Fitting a nanobody to a charged helical site on a PIN domain protein

The site on this PIN domain-containing protein from Acidobacteriota poses a problem of mixed chemistry. Leucine and isoleucine side chains lie among lysines and arginines, mostly on helices, so a binder must cover nonpolar surface while accommodating the positive charges around it. Binding effects here are predictions drawn from computer-built interfaces, and neither structures nor outcomes are measured.

Target sequence: MRTLAFWDTSALVPLCVRQGATPRAIALHKIHDAAVWWAAPVEIASALARLVRMKQLDSSDWSKARKLAKRLADSWSVIQPSNALRAKATQLVERYDLRAADSFQLAAALEWCEDAPQGRVFLTTDRKLREAALLSGFDAKPL

Starting nanobody sequence: EVQLVESGGGLVQAGGSLRLSCVASGIDDFSFATAWYRQPPGNERDWVATIRFDIPDYADSVKGRFTVSRDNAKNTLYLQMNSLEPEDTATYYCWDMVDNIWGQGTLVTVSS

Predicted starting complex, target first:
Amino acid sequence: MRTLAFWDTSALVPLCVRQGATPRAIALHKIHDAAVWWAAPVEIASALARLVRMKQLDSSDWSKARKLAKRLADSWSVIQPSNALRAKATQLVERYDLRAADSFQLAAALEWCEDAPQGRVFLTTDRKLREAALLSGFDAKPL
Amino acid sequence: EVQLVESGGGLVQAGGSLRLSCVASGIDDFSFATAWYRQPPGNERDWVATIRFDIPDYADSVKGRFTVSRDNAKNTLYLQMNSLEPEDTATYYCWDMVDNIWGQGTLVTVSS
């Protein structure tokens, strides 16, 4: 039976475009359905556009990656924004010296688990965010 | 627009082998993510194998017996089925996950 995990945007992008993390991300996607932050679709679109600007993704593969991302999103559990979540993100920025986008990811994950992260899986490729998730009590698996 | 056409099904004795093909036709190639599913008579459609970015994955019931692969030059998805069992009897479908397009299916019957 599949379990729900929180997927930071950096863990979702390897499912949409071939990167070094793609084999591990696919393996984890086999056993973990995705809870995601509300902004994840925008963050994926931004990441794909950046790859195109850097000549690391051509227009044909960009079109395929966008379609795949939309297809995957049909199954996501989306954590909605709130004032409480934003306040939590503010505290996390200061506590763990996170970028704003990363603090929203961790704040969304804490809302998802109702501040009870023990045994709950958090997925990211970002080392600093992963360390913050571990310190918060998540089972933060590497990619 | 993409149309998927499966072929290679038929009647085979238990222990035998078949290779199924799925050809993507029309203007576009297969996407990054494609799969094989099967529907046994009177049952629901079951997942068989997926190939995503040329990384294969298999249902436990077919691991070690079935191999999924792609030939990008021929725009064809394959399913090599070895050591067939009567329980493998089903209509086999290919699926382009990204474009959400299914083939019409090819019937495989495995007799004892």
């Amino acid at each position: 039976m599949r379990t729900l995990a929180f997927w930071d945007t950096s863990a979702l992008v390897p499912l949409c475009v071939r990167q070094g993390a793609t084999p591990r991300a696919i393996a984890l996607h086999k056993i973990h359905d995705a809870a995601v932050w509300w902004a994840a679709p925008v963050e994926i679109a931004s990441a794909l556009a950046r790859l195109v600007r850097m000549k690391q993704l051509d227009s044909s593969d960009w079109s395929k990656a966008r379609k795949l991302a939309k297809r995957l999103a049909d199954s996501w559990s989306v954590i909605q924004p709130s004032n409480a979540l934003r306040a939590k993100a503010t505290q996390l920025v200061e506590r763990y010296d996170l970028r704003a986008a990363d603090s929203f990811q961790l704040a969304a994950a804490l809302e998802w688990c109702e501040d009870a992260p023990q045994g709950r899986v958090f997925l990211t490729t970002d080392r600093k965010l992963r360390e913050a998730a571990l310190l918060s009590g998540f089972d933060a698996k590497p990619l | 627009e993409v149309q998927l056409v499966e072929s290679g099904g038929g009647l085979v004795q238990a222990g035998g082998s078949l290779r199924l093909s799925c050809v993507a036709s029309g203007i576009d190639d297969f996407s990054f993510a494609t799969a094989w599913y099967r529907q046994p008579p009177g049952n629901e459609r079951d997942w068989v194998a997926t190939i995503r970015f040329d990384i294969p994955d298999y249902a436990d019931s077919v691991k070690g017996r079935f191999t999924v692969s792609r030939d990008n030059a021929k725009n064809t998805l394959y399913l090599q089925m070895n050591s067939l069992e009567p329980e493998d009897t089903a209509t086999y479908y290919c699926w382009d996950m990204v474009d959400n397009i299914w083939g019409q299916g090819t019937l495989v019957t495995v007799s004892s």

Numbering runs sequentially along each chain and follows no antibody scheme. At the start, the binder's F32 in CDR1 rests on the target helix bearing K64 and L68, CDR2 spans target residues from C16 to K30, and CDR3 meets target K67, L68, R71 and L72. Each round alters the best design so far, the incumbent, and is compared with it.

1. Changing R to G at position 52, in CDR2, is predicted to impair binding greatly. The arginine lies against target I26 and hydrogen-bonds to target H29. Glycine offers neither contact and loosens the backbone, which may be why no reliable complex emerges.

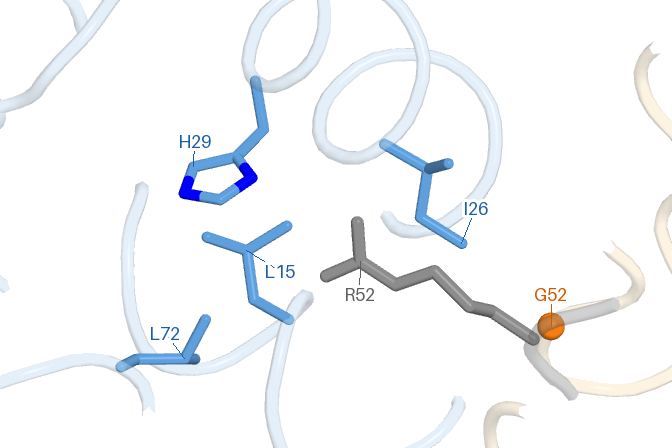
R to G at position 52 near target L15, I26, H29 and L72, with the old side chain gray, the new orange and target residues blue. Here and below, any dashes link polar atoms that lie close in one sampled model; only those that persist from model to model count as bonds in the text.

2. With R to K at position 52, predicted binding is essentially unchanged. Lysine only grazes target I26 and forms no bond to H29. The binder's F53 gains a backbone hydrogen bond to target R18, while its D57 stops packing against target K30. The H29 bond thus seems dispensable when a long side chain remains. The starting design stays.

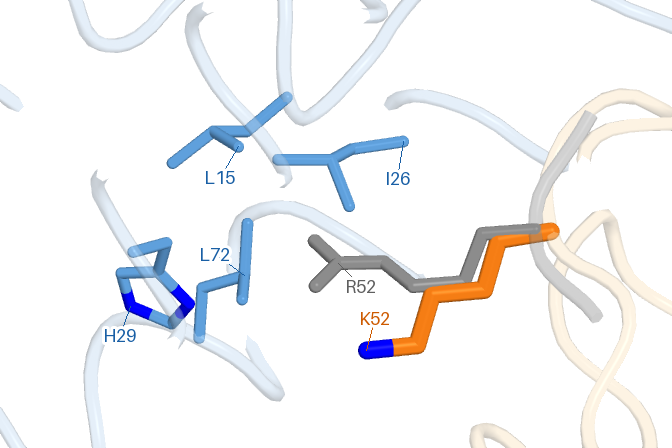
R to K at position 52, with target L15, I26, H29 and L72.

3. Combining D to E at position 29 with F to Y at position 53 gives a much poorer predicted binder. The binder's D29 merely brushes target K64, whereas F53 nestles among target C16, V17, R18, T22 and L68. The variant has no trustworthy pose. A hydroxyl may be hard to bury there, but the two effects cannot be separated.

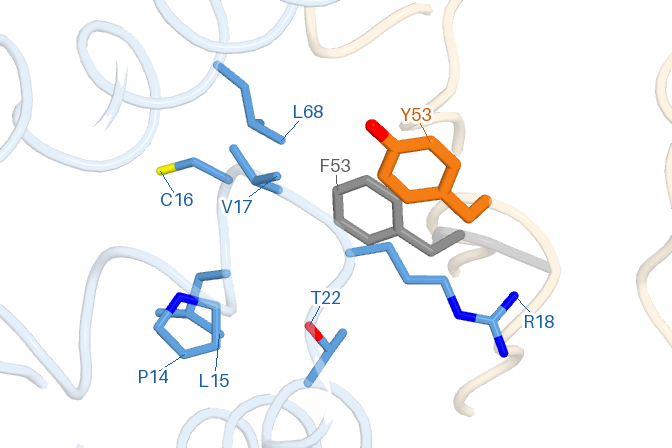
F to Y at position 53, with target P14 through R18, T22 and L68.

4. The substitution D to I at position 99, in CDR3, scores far below the incumbent. The aspartate forms a salt bridge with target K67, and with isoleucine the placement becomes uncertain. A branched hydrocarbon is presumably a poor partner for the lysine's charge.

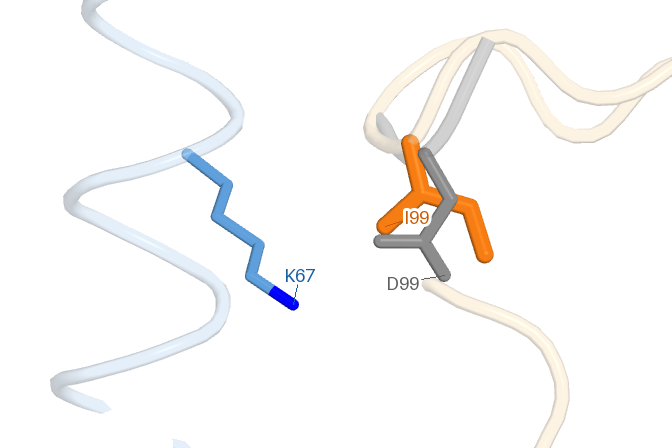
D to I at position 99, laid onto the earlier design's pose beside target K67.

5. F to W at position 30, in CDR1, comes out level in the prediction. The phenylalanine's backbone hydrogen bond to target K64 gives way to a glancing contact. The binder's A33 gains packing on target L68 and its Y58 a backbone bond to target K30, but F32 and F53 shed some packing. These shifts may cancel, and F30 is retained.

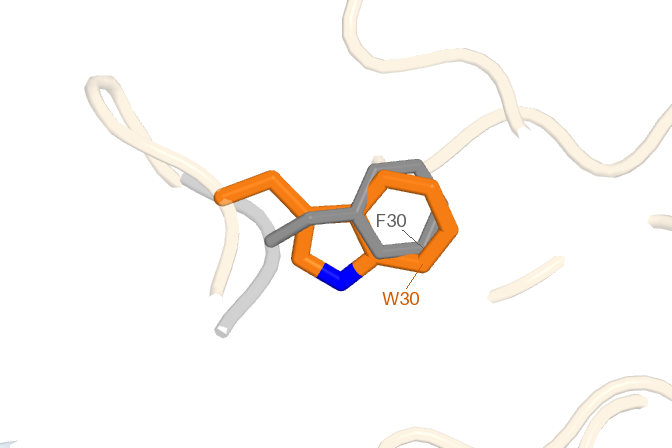
F to W at position 30, with no target residue close enough to be drawn.

6. F to W at position 32, also in CDR1, is predicted to improve binding greatly. Both rings rest on target D61, K64, A65 and L68, so new partners do not explain the gain. The broader indole probably covers the same patch more fully, including the lysine's hydrocarbon stem. This design becomes the incumbent.

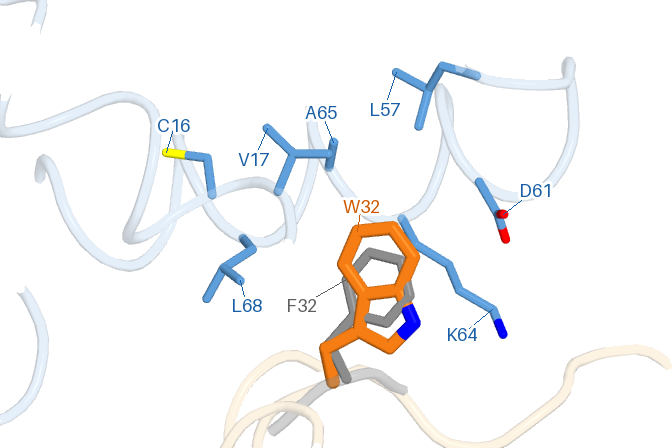
F to W at position 32, with target C16, V17, L57, D61, K64, A65 and L68.

7. Together, W to Y at position 32 and D to K at position 57 come out far behind in the prediction. The first shrinks the ring lying on the target's D61 to L68 stretch. The second, in CDR2, replaces a salt bridge to target K30 with a like charge. Either could explain the lack of a dependable pose.

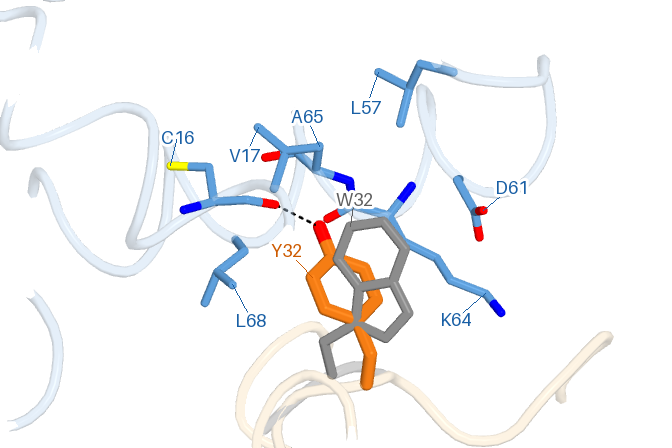
W to Y at position 32, with target C16, V17, L57, D61, K64, A65 and L68.

8. V to W at position 98, in CDR3, makes a much poorer predicted binder. Valine sits against target K67 and L68, while the tryptophan variant cannot be placed with confidence. The space beside this helix may be too tight for an indole.

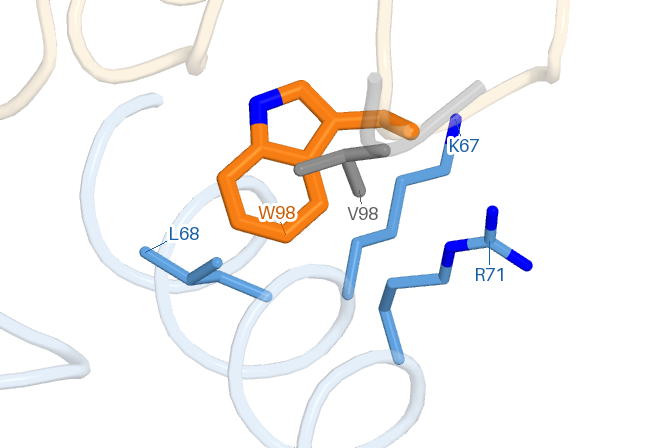
V to W at position 98, laid onto the earlier design's pose near target K67, L68 and R71.

9. D to N at position 54, in CDR2, scores well below the incumbent. The aspartate's salt bridge to target R18 disappears, and asparagine holds no lasting contact. The binder's F53 gains a backbone bond to R18, but its W32 loses target L68. Since the two side chains have similar shapes, the missing charge is the likely cause.

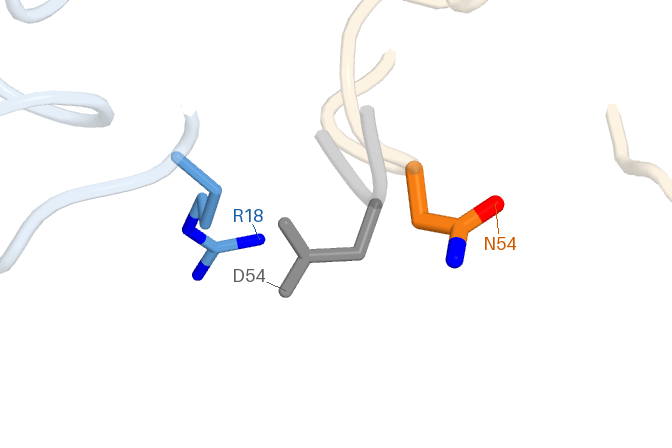
D to N at position 54, beside target R18.

10. Exchanging D for W at position 57 is predicted to impair binding sharply. Tryptophan keeps the packing against target K30 and adds I26, but cannot form the salt bridge. Extra nonpolar contact apparently does not repay the lost charge pair.

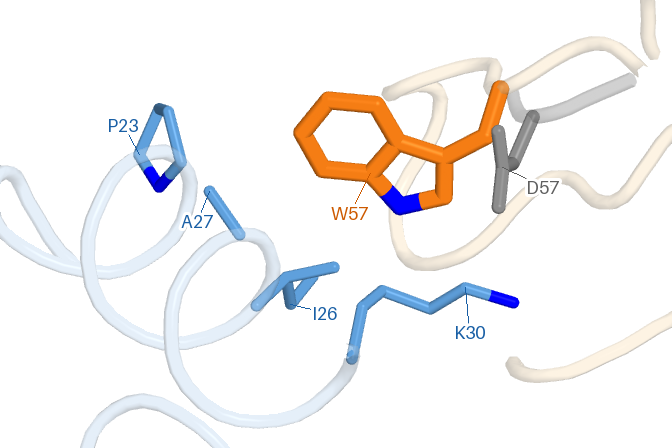
D to W at position 57, with target P23, I26, A27 and K30.

11. V to R at position 98 falls far behind in the prediction. Valine's fit against target K67 and L68 gives way to an unresolved pose. Arginine brings positive charge near target K67 and R71, but the similar result with tryptophan suggests bulk as a shared cause.

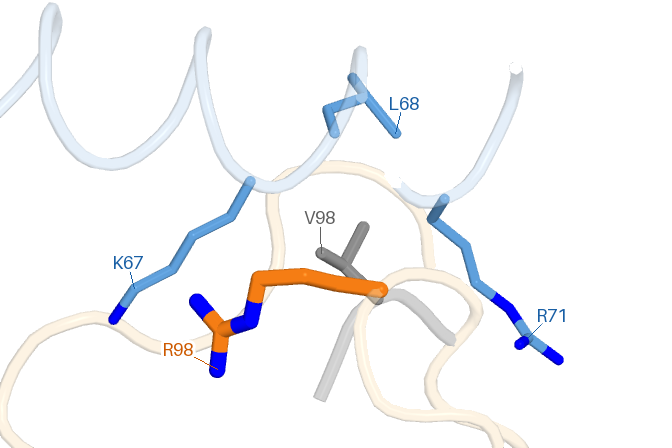
V to R at position 98, with target K67, L68 and R71.

12. Pairing F to Y at position 53 with D to N at position 99 yields a far poorer predicted binder, with no credible pose. In the incumbent, the binder's F53 also reaches target L15, and its D99 pairs with target K67. Both the added hydroxyl and the lost charge are plausible causes, and tyrosine is not tested alone.

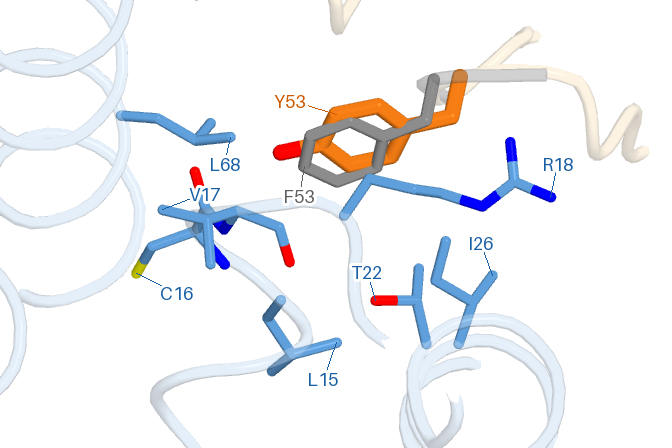
F to Y at position 53, with target L15 through R18, T22, I26 and L68.

13. D to L at position 54 also scores far below the incumbent. Leucine finds no stable partner in place of the salt bridge to target R18, and the binder's F53 and W32 change contacts as in round 9. With polar and nonpolar replacements faring alike, this position appears to need its charge.

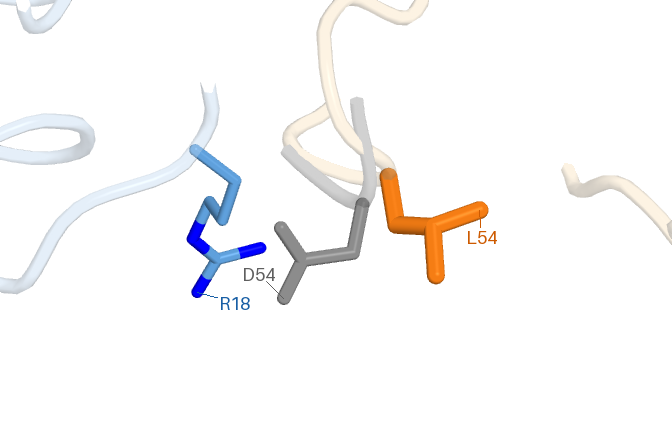
D to L at position 54, beside target R18.

14. R to W at position 52 gives a better predicted binder. Where arginine meets target I26 and H29, tryptophan packs against L15, I26, H29 and L72 and hydrogen-bonds to the L15 backbone. The indole seems to fill a largely nonpolar hollow while satisfying its NH group. Elsewhere the binder loses the packing of F53 on target L68 and of D57 on target K30, and D99's salt bridge to target K67, so that bridge is not essential in every setting. W52 joins W32 in the incumbent.

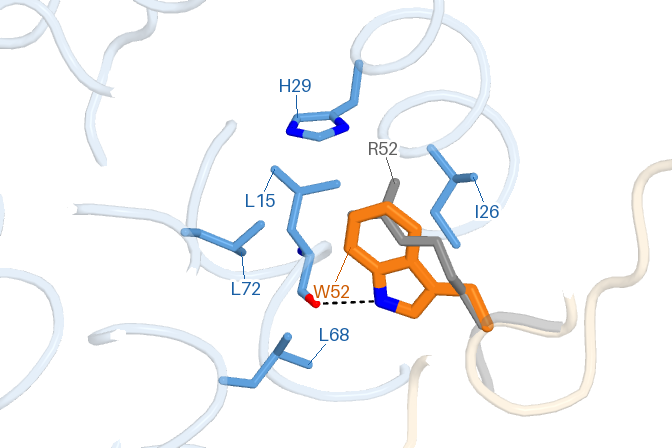
R to W at position 52, with target L15, I26, H29, L68 and L72.

15. A to V at position 33, in CDR1, is predicted to impair binding severely. Alanine and valine both only skim target L68, but the nanobody adopts a different pose. The local contacts do not explain the loss.

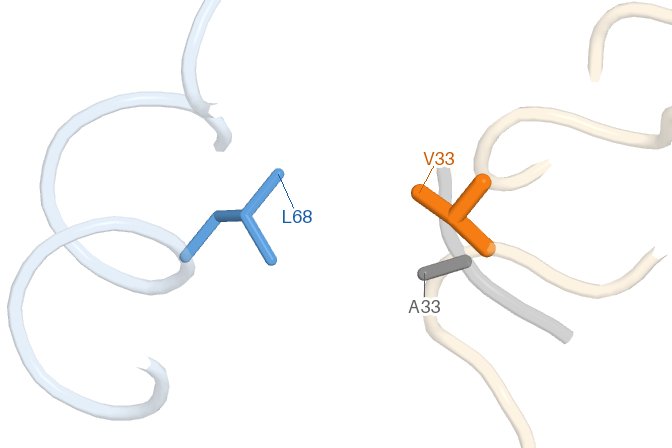
A to V at position 33, beside target L68.

16. D to T at position 28, together with A to V at position 33, comes out ahead in the prediction. In CDR1, D28's salt bridge to target K67 is lost and threonine makes no persistent contact, while V33 now packs properly against target L68. Given round 15, releasing the bridge may let the loop seat the valine, although T28 is not tested alone. Both substitutions are kept.

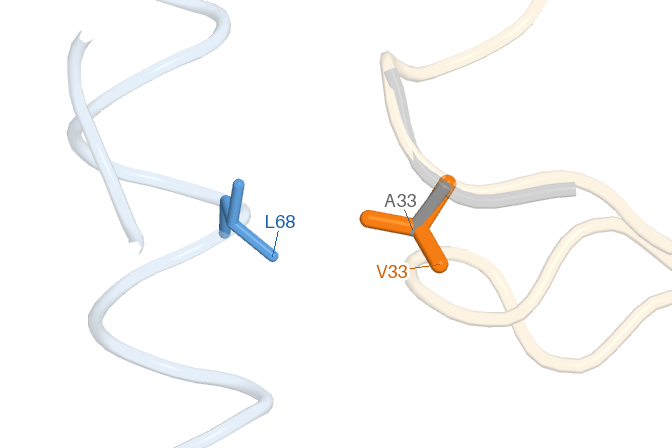
A to V at position 33 in the variant also carrying T28, beside target L68.

The best design overall carries T28, W32, V33 and W52. It is a far better predicted binder than the start, with a confidently modelled interface.

Final nanobody sequence: EVQLVESGGGLVQAGGSLRLSCVASGITDFSWVTAWYRQPPGNERDWVATIWFDIPDYADSVKGRFTVSRDNAKNTLYLQMNSLEPEDTATYYCWDMVDNIWGQGTLVTVSS

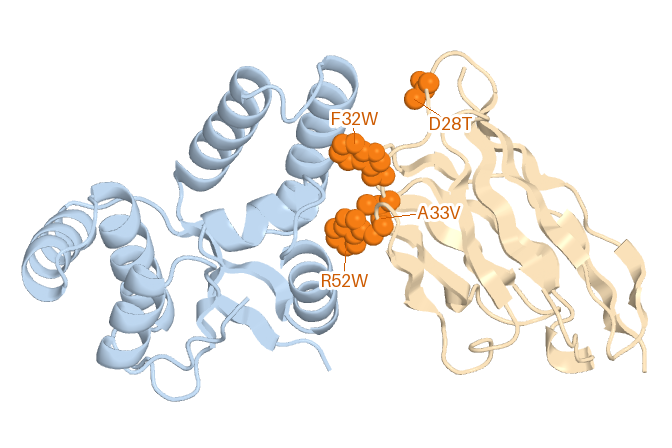
The final complex, with the target pale blue, the binder pale orange and side chains that differ from the start as orange spheres.

The predictions favor tryptophan at two binder positions: 32, over target D61, K64 and A65, and 52, among target L15, I26, H29 and L72. The binder's F53 and I55 cover the target's L15 to I26 region, and M97 makes a backbone hydrogen bond to target R71. Aspartates are favored at 54 and 57, opposite target R18 and K30, and a compact valine at 98, against target K67 and L68. Valine at 33 is favored only alongside T28. The changes to avoid are glycine at 52, bulky residues at 98, neutral replacements at 54 or 57, and isoleucine at 99. Tyrosine at 32 or 53 is suspect, though seen only with other substitutions.